Designing a minibinder for an archaeal ArnR1-like winged helix protein

A methionine, one residue from the end of the target chain, lies among side chains from two helices of the starting binder. The target is an ArnR1-like winged helix-turn-helix domain-containing protein from a Candidatus Bathyarchaeota archaeon, and the binder is a three-helix miniprotein of 64 residues. All structures and outcomes here are computed, and none has been confirmed by experiment.

Target sequence: MAVNKSSGNSHRGRLDIISDILEASRRKVRKTQLMYRCNLSFKQVEHYLGFLLERKLLCHVDGDPCTFKITSKGERFLQAYKSLLRLMG

Starting binder: NEEEEEEDLEKLIKLFKKLRKNNPKEAAEVLLKIVKAIKKRFPGSKFGKILDEFLEFIEEFKKL

The predicted pose of the binder on its target:
């Protein structure tokens, strides 16, 4: 149960994964780069990308369905989350 | 529960830090309470508007 429950880091919550993806997508980024840079399985990256696109925190770029970049909404979310973490110490 | 929000913010922050490692779903709920308490203290501020967008996101995340 515990060994294989997460992508190798059981202390990383969903908000932290989302934050990592958004940080990595400040410049346009491909799906496979997100998997490697954010330590995500194919299933995980598909799940989070679907969620982020639906909420418009991330968008497709260059007319390419495999290339993504953070939106203005995504930047504001990232700023708010990081500010809250800093406030809480 | 206004008294709880004002007097228990420090307690909520400690709880979030405890839950963040092992209970990320519950940690997100506690974080929502923290954000609501902060927003109540700083209504209409620039930081408050950023928190409104964050709250909206968290509420949607809980539904999924």
């Amino acid at each position: 149960m515990a060994v294989n429950k997460s992508s190798g880091n059981s202390h990383r919550g969903r908000l932290d994964i989302i934050s990592d993806i958004l940080e990595a997508s400040r410049r346009k980024v491909r799906k496979t780069q997100l998997m490697y840079r954010c330590n995500l399985s194919f299933k995980q990256v598909e799940h989070y990308l679907g969620f982020l696109l639906e909420r418009k925190l991330l968008c497709h770029v260059d007319g390419d369905p495999c290339t993504f970049k953070i939106t203005s909404k995504g930047e504001r979310f990232l700023q708010a989350y990081k500010s809250l973490l800093r406030l809480m110490g | 529960n206004e008294e709880e929000e004002e007097e228990d913010l420090e307690k909520l922050i400690k709880l979030f830090k405890k839950l963040r490692k092992n209970n990320p779903k519950e940690a997100a709920e506690v974080l929502l309470k923290i954000v609501k308490a902060i927003k109540k203290r700083f209504p209409g501020s620039k930081f408050g508007k950023i928190l409104d967008e964050f709250l909206e996101f968290i509420e949607e995340f809980k539904k999924l």

That methionine is Met88. The binder's first two helices meet it and its neighbors, while the third lies along a largely hydrophobic surface that includes target Leu15, Ile18, Phe51 and Phe77. Charged target residues, among them Asp16, Arg55 and Arg76, offer salt bridges. Every substitution is made in the binder, and each mutant is built from and compared with the running best, initially the starting design.

The first mutant, Phe61→Val near the end of helix 3, outperforms the starting design in silico. Valine keeps the ring's contacts with target Arg14, Ile18 and Phe51 and adds Leu15, while binder Leu64 gains contact with target Tyr48. The smaller side chain may let this end of the helix settle more snugly. This mutant becomes the running best.

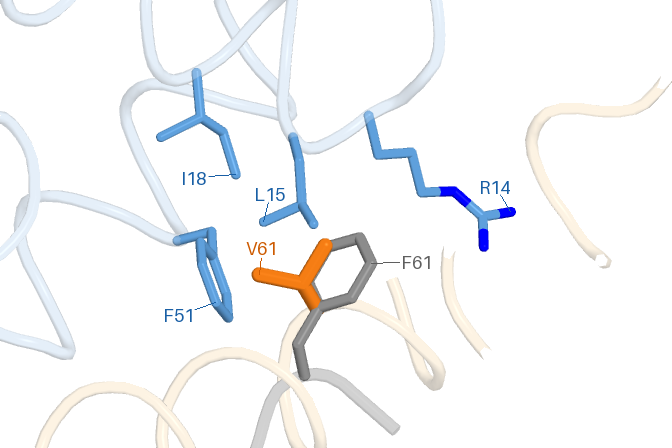
Phe61→Val beside target Arg14, Leu15, Ile18 and Phe51, with the old side chain gray, the new one orange and target residues blue. In every panel, a dashed line is a polar contact in that particular model; the text counts only contacts that most of the models share.

Phe16→Leu in helix 1 with Phe47→Met in helix 3 is predicted to be deleterious. Phe16 rests against target Leu85 and Met88, and Phe47 only grazes Ser83 and Leu84; neither replacement holds a steady contact. Binder Lys17 also loses its hydrogen bond to target Gly89, and binder Leu31 leaves Met88. Thinner cover around Met88 is a plausible cause, though this mutant cannot separate the two substitutions.

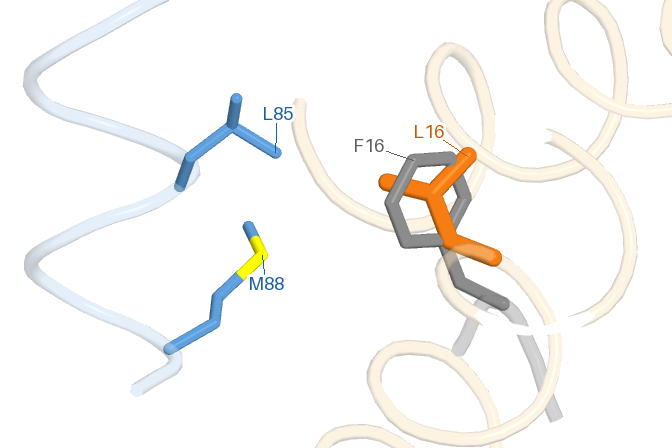
Phe16→Leu with target Leu85 and Met88.

Ile34→His, in helix 2, is a much poorer predicted binder. Isoleucine lies against target Met88, whereas the histidine mutant cannot be placed on the target with confidence, so its contacts are unknown. A polar ring probably fits badly where an aliphatic side chain meets methionine.

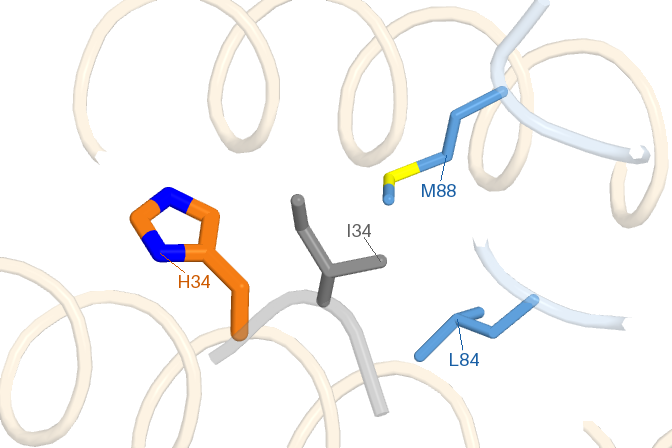
Ile34→His, overlaid on the earlier design's pose, with target Leu84 and Met88.

Leu31→Ile, also in helix 2, is predicted to be neutral. Leucine touches target Tyr81, Leu84 and Met88; isoleucine keeps Tyr81 and trades the others for Leu15, while binder Phe57 picks up target Leu52. An equally large hydrophobic side chain seems to serve as well, and the running best keeps leucine.

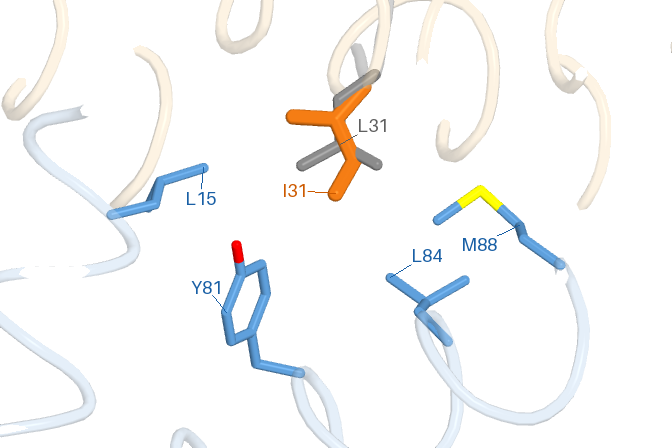
Leu31→Ile among target Leu15, Tyr81, Leu84 and Met88.

Combining Lys17→Ser in helix 1 with Phe47→Trp is computed to be unfavorable. Lysine lies along target Met88 and Gly89 and hydrogen-bonds to the backbone of both, but serine only brushes Met88. Tryptophan finds no lasting contact, and a new backbone hydrogen bond from binder Leu64 to target Arg14 does not make up the difference. Serine's short reach is a likely factor, although the tryptophan may contribute.

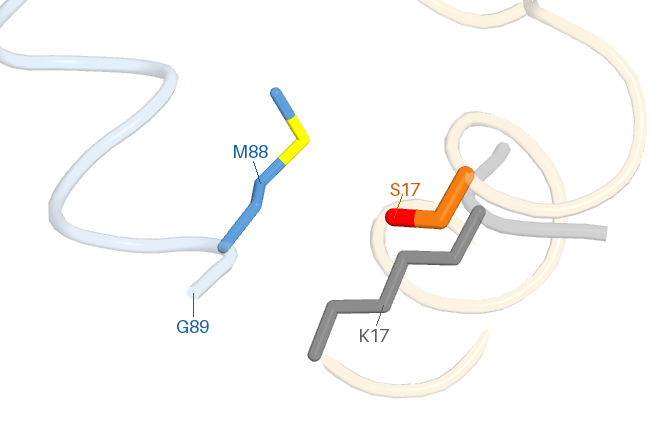
Lys17→Ser next to target Met88 and Gly89.

Lys17→Arg performs about as well in silico as the running best and is not carried forward. Arginine retains the hydrogen bond to the target's Met88 backbone while giving up the Gly89 bond and lysine's packing. A long, positively charged donor that reaches Met88 appears sufficient, and would suit the negative character of a helix's C-terminal end.

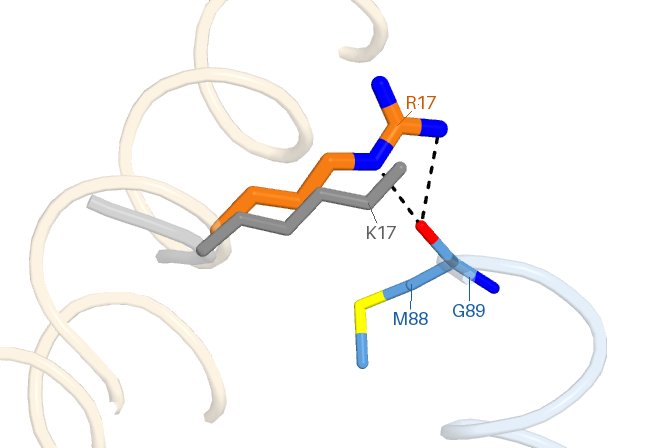
Lys17→Arg next to target Met88 and Gly89.

With Arg20→Gln in helix 1, the design underperforms in silico. Arginine forms a salt bridge with target Asp16 and leans on Leu85, whereas glutamine makes only glancing contact with His11 and Asp16. The bridge from binder Glu60 to target Arg55 disappears too. The loss of charge pairing probably accounts for the decline.

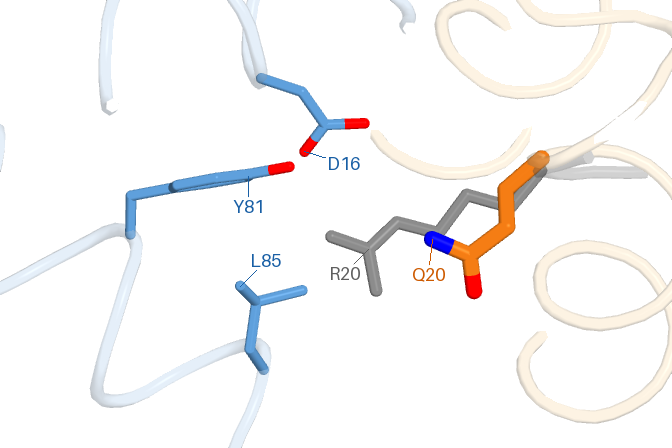
Arg20→Gln with target Asp16, Tyr81 and Leu85.

Leu31→Ala is predicted to be strongly deleterious. Leucine spans target Tyr81, Leu84 and Met88, and with alanine no reliable bound arrangement emerges. Since isoleucine is tolerated, the position seems to need hydrophobic bulk, whether to fill the interface or to support the binder's own fold.

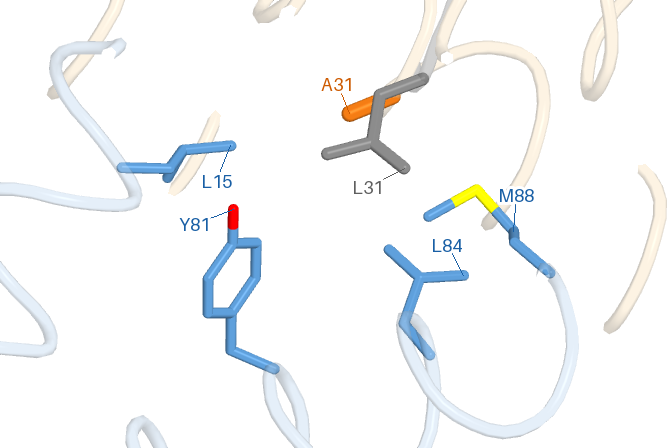
Leu31→Ala among target Leu15, Tyr81, Leu84 and Met88.

Ile34→Leu together with Glu53→Gln in helix 3 gives a poorer predicted binder. Leucine still meets target Met88, though binder Leu31 no longer does. Glutamine keeps glutamate's contact with target Phe77 but, being uncharged, forfeits the salt bridge to Arg76. Either that loss or the altered fit around Met88 could be responsible.

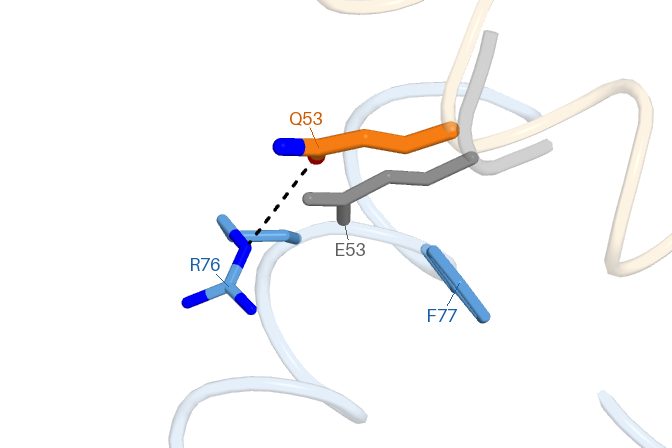
Glu53→Gln beside target Arg76 and Phe77.

Lys17→Val is computed to be unfavorable. Valine has no side-chain donor, so the hydrogen bonds to target Met88 and Gly89 vanish, leaving only a faint touch on Met88. Taken with serine and arginine, this suggests that the position must reach and hydrogen-bond to the target's backbone.

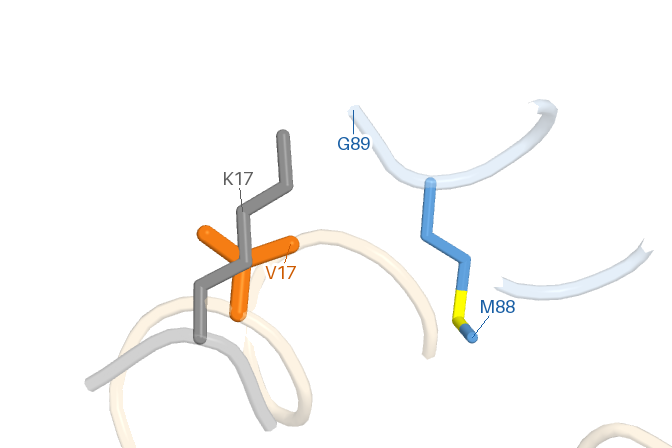
Lys17→Val next to target Met88 and Gly89.

On its own, Phe16→Leu underperforms the running best in silico. Leucine keeps contact with target Met88 but not Leu85, and binder Lys17 again loses its bond to Gly89. This substitution therefore carries a cost without Phe47→Met, perhaps because only the larger ring covers both hydrophobic residues.

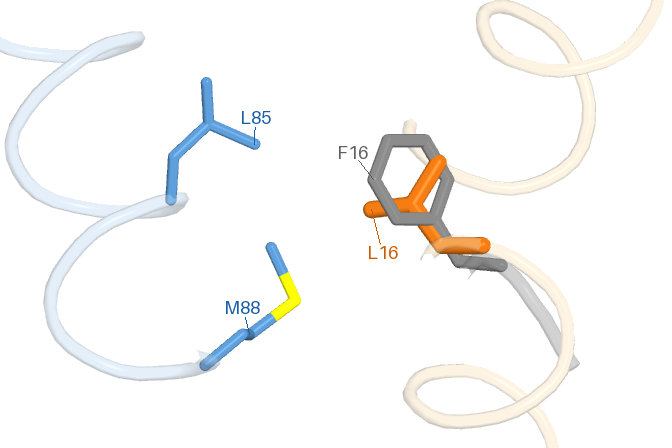
Phe16→Leu with target Leu85 and Met88.

Pairing Arg20→Gln with Phe54→Ile in helix 3 is predicted to be deleterious. Glutamine now hydrogen-bonds to target Asp16, but the salt bridge and the Leu85 contact are gone. Phe54 covers target Ala80, Tyr81 and Leu84, of which isoleucine reaches only Ala80, and binder Lys17 loses its Gly89 bond. Because Arg20→Gln is already unfavorable alone, the cost of removing the ring remains uncertain.

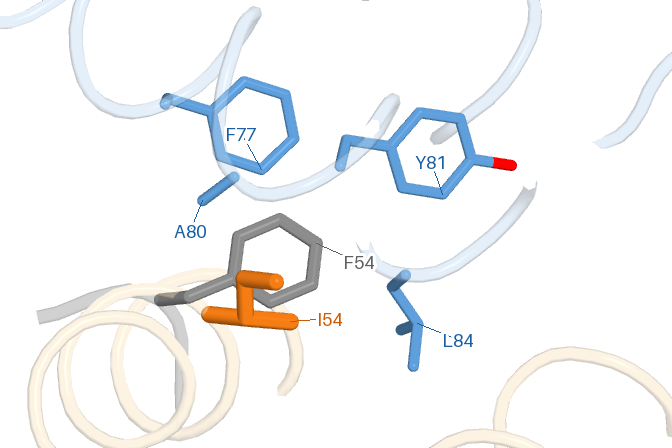
Phe54→Ile facing target Phe77, Ala80, Tyr81 and Leu84.

Leu64→Met, at the binder's C-terminus, is a far better predicted binder and becomes the running best. Both side chains touch target Arg14, His47, Tyr48 and Phe51. The residue's backbone hydrogen bond moves from His47 to Arg14, and the backbone of binder Val61 now bonds to Arg14 as well. Unbranched, flexible methionine may fit this aromatic pocket more closely and let the helix end sit against the arginine.

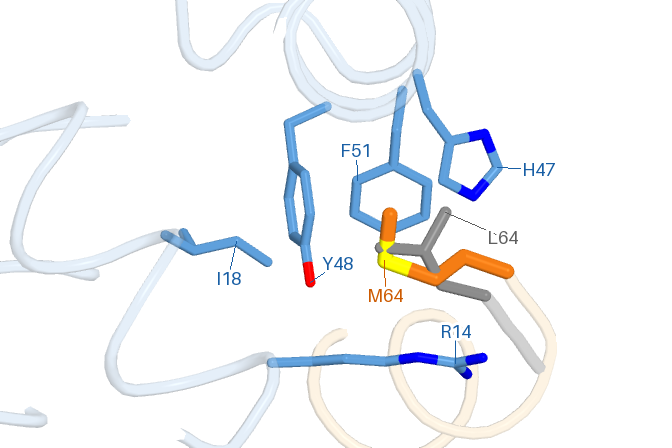
Leu64→Met among target Arg14, Ile18, His47, Tyr48 and Phe51.

Asn23→Asp with Pro43→Glu, in the loops joining the binder's helices, is computed to be favorable, and both pass into the running best. Neither position has a steady contact with the target before or after, so contacts do not explain the gain. Added negative charge could complement this basic target, or the loops could be better behaved, but neither substitution can be credited individually.

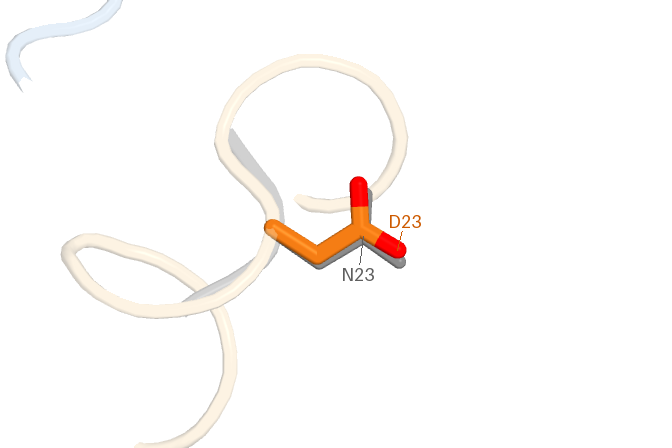
Asn23→Asp, with no target residue near enough to be drawn.

Met64→Gln underperforms by a wide margin in silico. Glutamine still touches target Arg14, His47 and Phe51 but loses Tyr48. Its backbone bonds to Arg14, which methionine's no longer does in the running best, yet the backbone bonds from binder Val61 and Lys62 to Arg14 are lost. Farther away, binder Lys17 stops packing against target Gly89 and binder Phe47 gains Ser83. Glutamine is about as long as methionine, so its polar amide is the likely mismatch in this pocket.

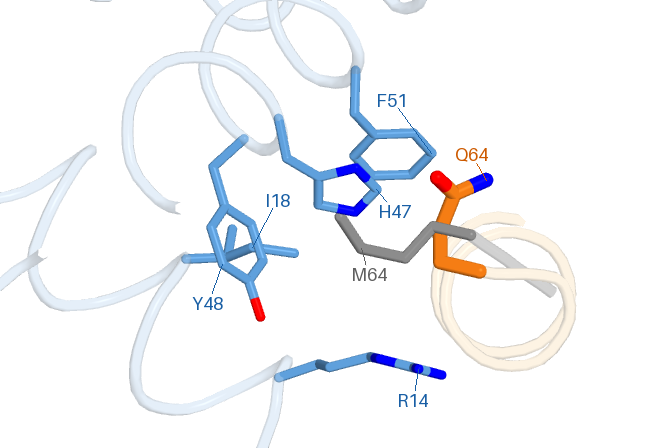
Met64→Gln among target Arg14, Ile18, His47, Tyr48 and Phe51.

The mutant carrying Lys17→Arg and Ala28→Phe in helix 2 is a poorer predicted binder. Arginine again keeps just the bond to target Met88. Unlike alanine, the new ring reaches target Leu15, and binder Phe54 gains Phe77, but binder Pro24, Leu31 and Glu53 lose their packing on Gly13, Tyr81 and Phe77, respectively. As Lys17→Arg is neutral in an earlier background, the bulky ring is the likelier cause, perhaps by displacing its neighbors.

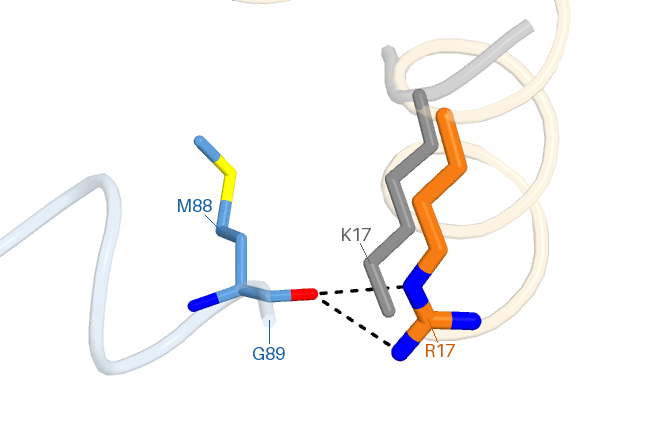
Lys17→Arg next to target Met88 and Gly89.

Lys46→Ser in helix 3 with Met64→Leu is computed to be unfavorable. Position 46 has no stable target contact in either form. Leucine touches the same pocket residues as methionine and restores the backbone bond to target His47, while binder Lys25 comes close to the like-charged target Arg14. The result agrees with the earlier preference for methionine, though serine's share is unknown.

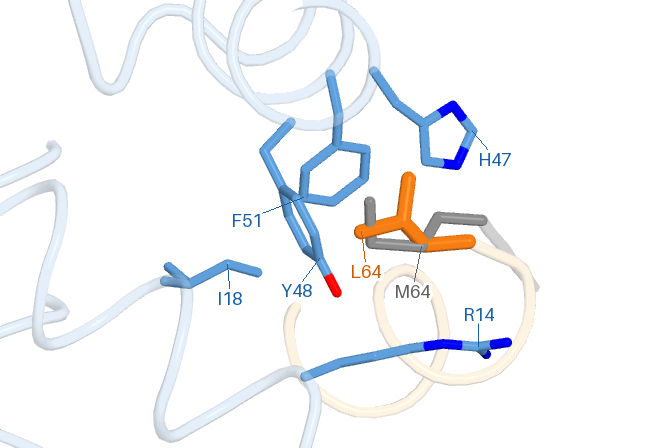
Met64→Leu among target Arg14, Ile18, His47, Tyr48 and Phe51.

The best design overall carries Asn23→Asp, Pro43→Glu, Phe61→Val and Leu64→Met. It is a far better predicted binder than the starting design, and its interface is modelled with confidence.

Final binder: NEEEEEEDLEKLIKLFKKLRKNDPKEAAEVLLKIVKAIKKRFEGSKFGKILDEFLEFIEEVKKM

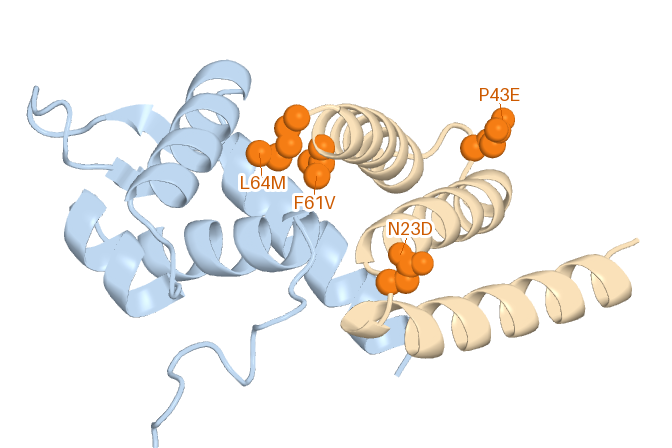
The final complex, with the target pale blue, the binder pale orange and side chains that differ from the start as orange spheres.

Around target Tyr81, Leu84, Leu85 and Met88, the predictions favor substantial hydrophobic side chains on the binder: phenylalanine at 16, leucine or isoleucine at 31, and isoleucine at 34. They also favor lysine or arginine at 17 to reach the Met88 backbone, and arginine at 20 to pair with target Asp16. Along helix 3, the best model retains Phe54 and Phe57 on the hydrophobic surface and Glu53 and Glu60 opposite target Arg76 and Arg55, although none of these is tested alone. At the binder's C-terminal end, the predictions prefer compact valine at 61 and methionine at 64, against target Arg14, Tyr48 and Phe51, and they favor the acidic loop pair at 23 and 43. They argue against polar side chains at 34 or 64, smaller ones at 16, 17 or 31, removing the charge at 20 and, less certainly, a bulky ring at 28.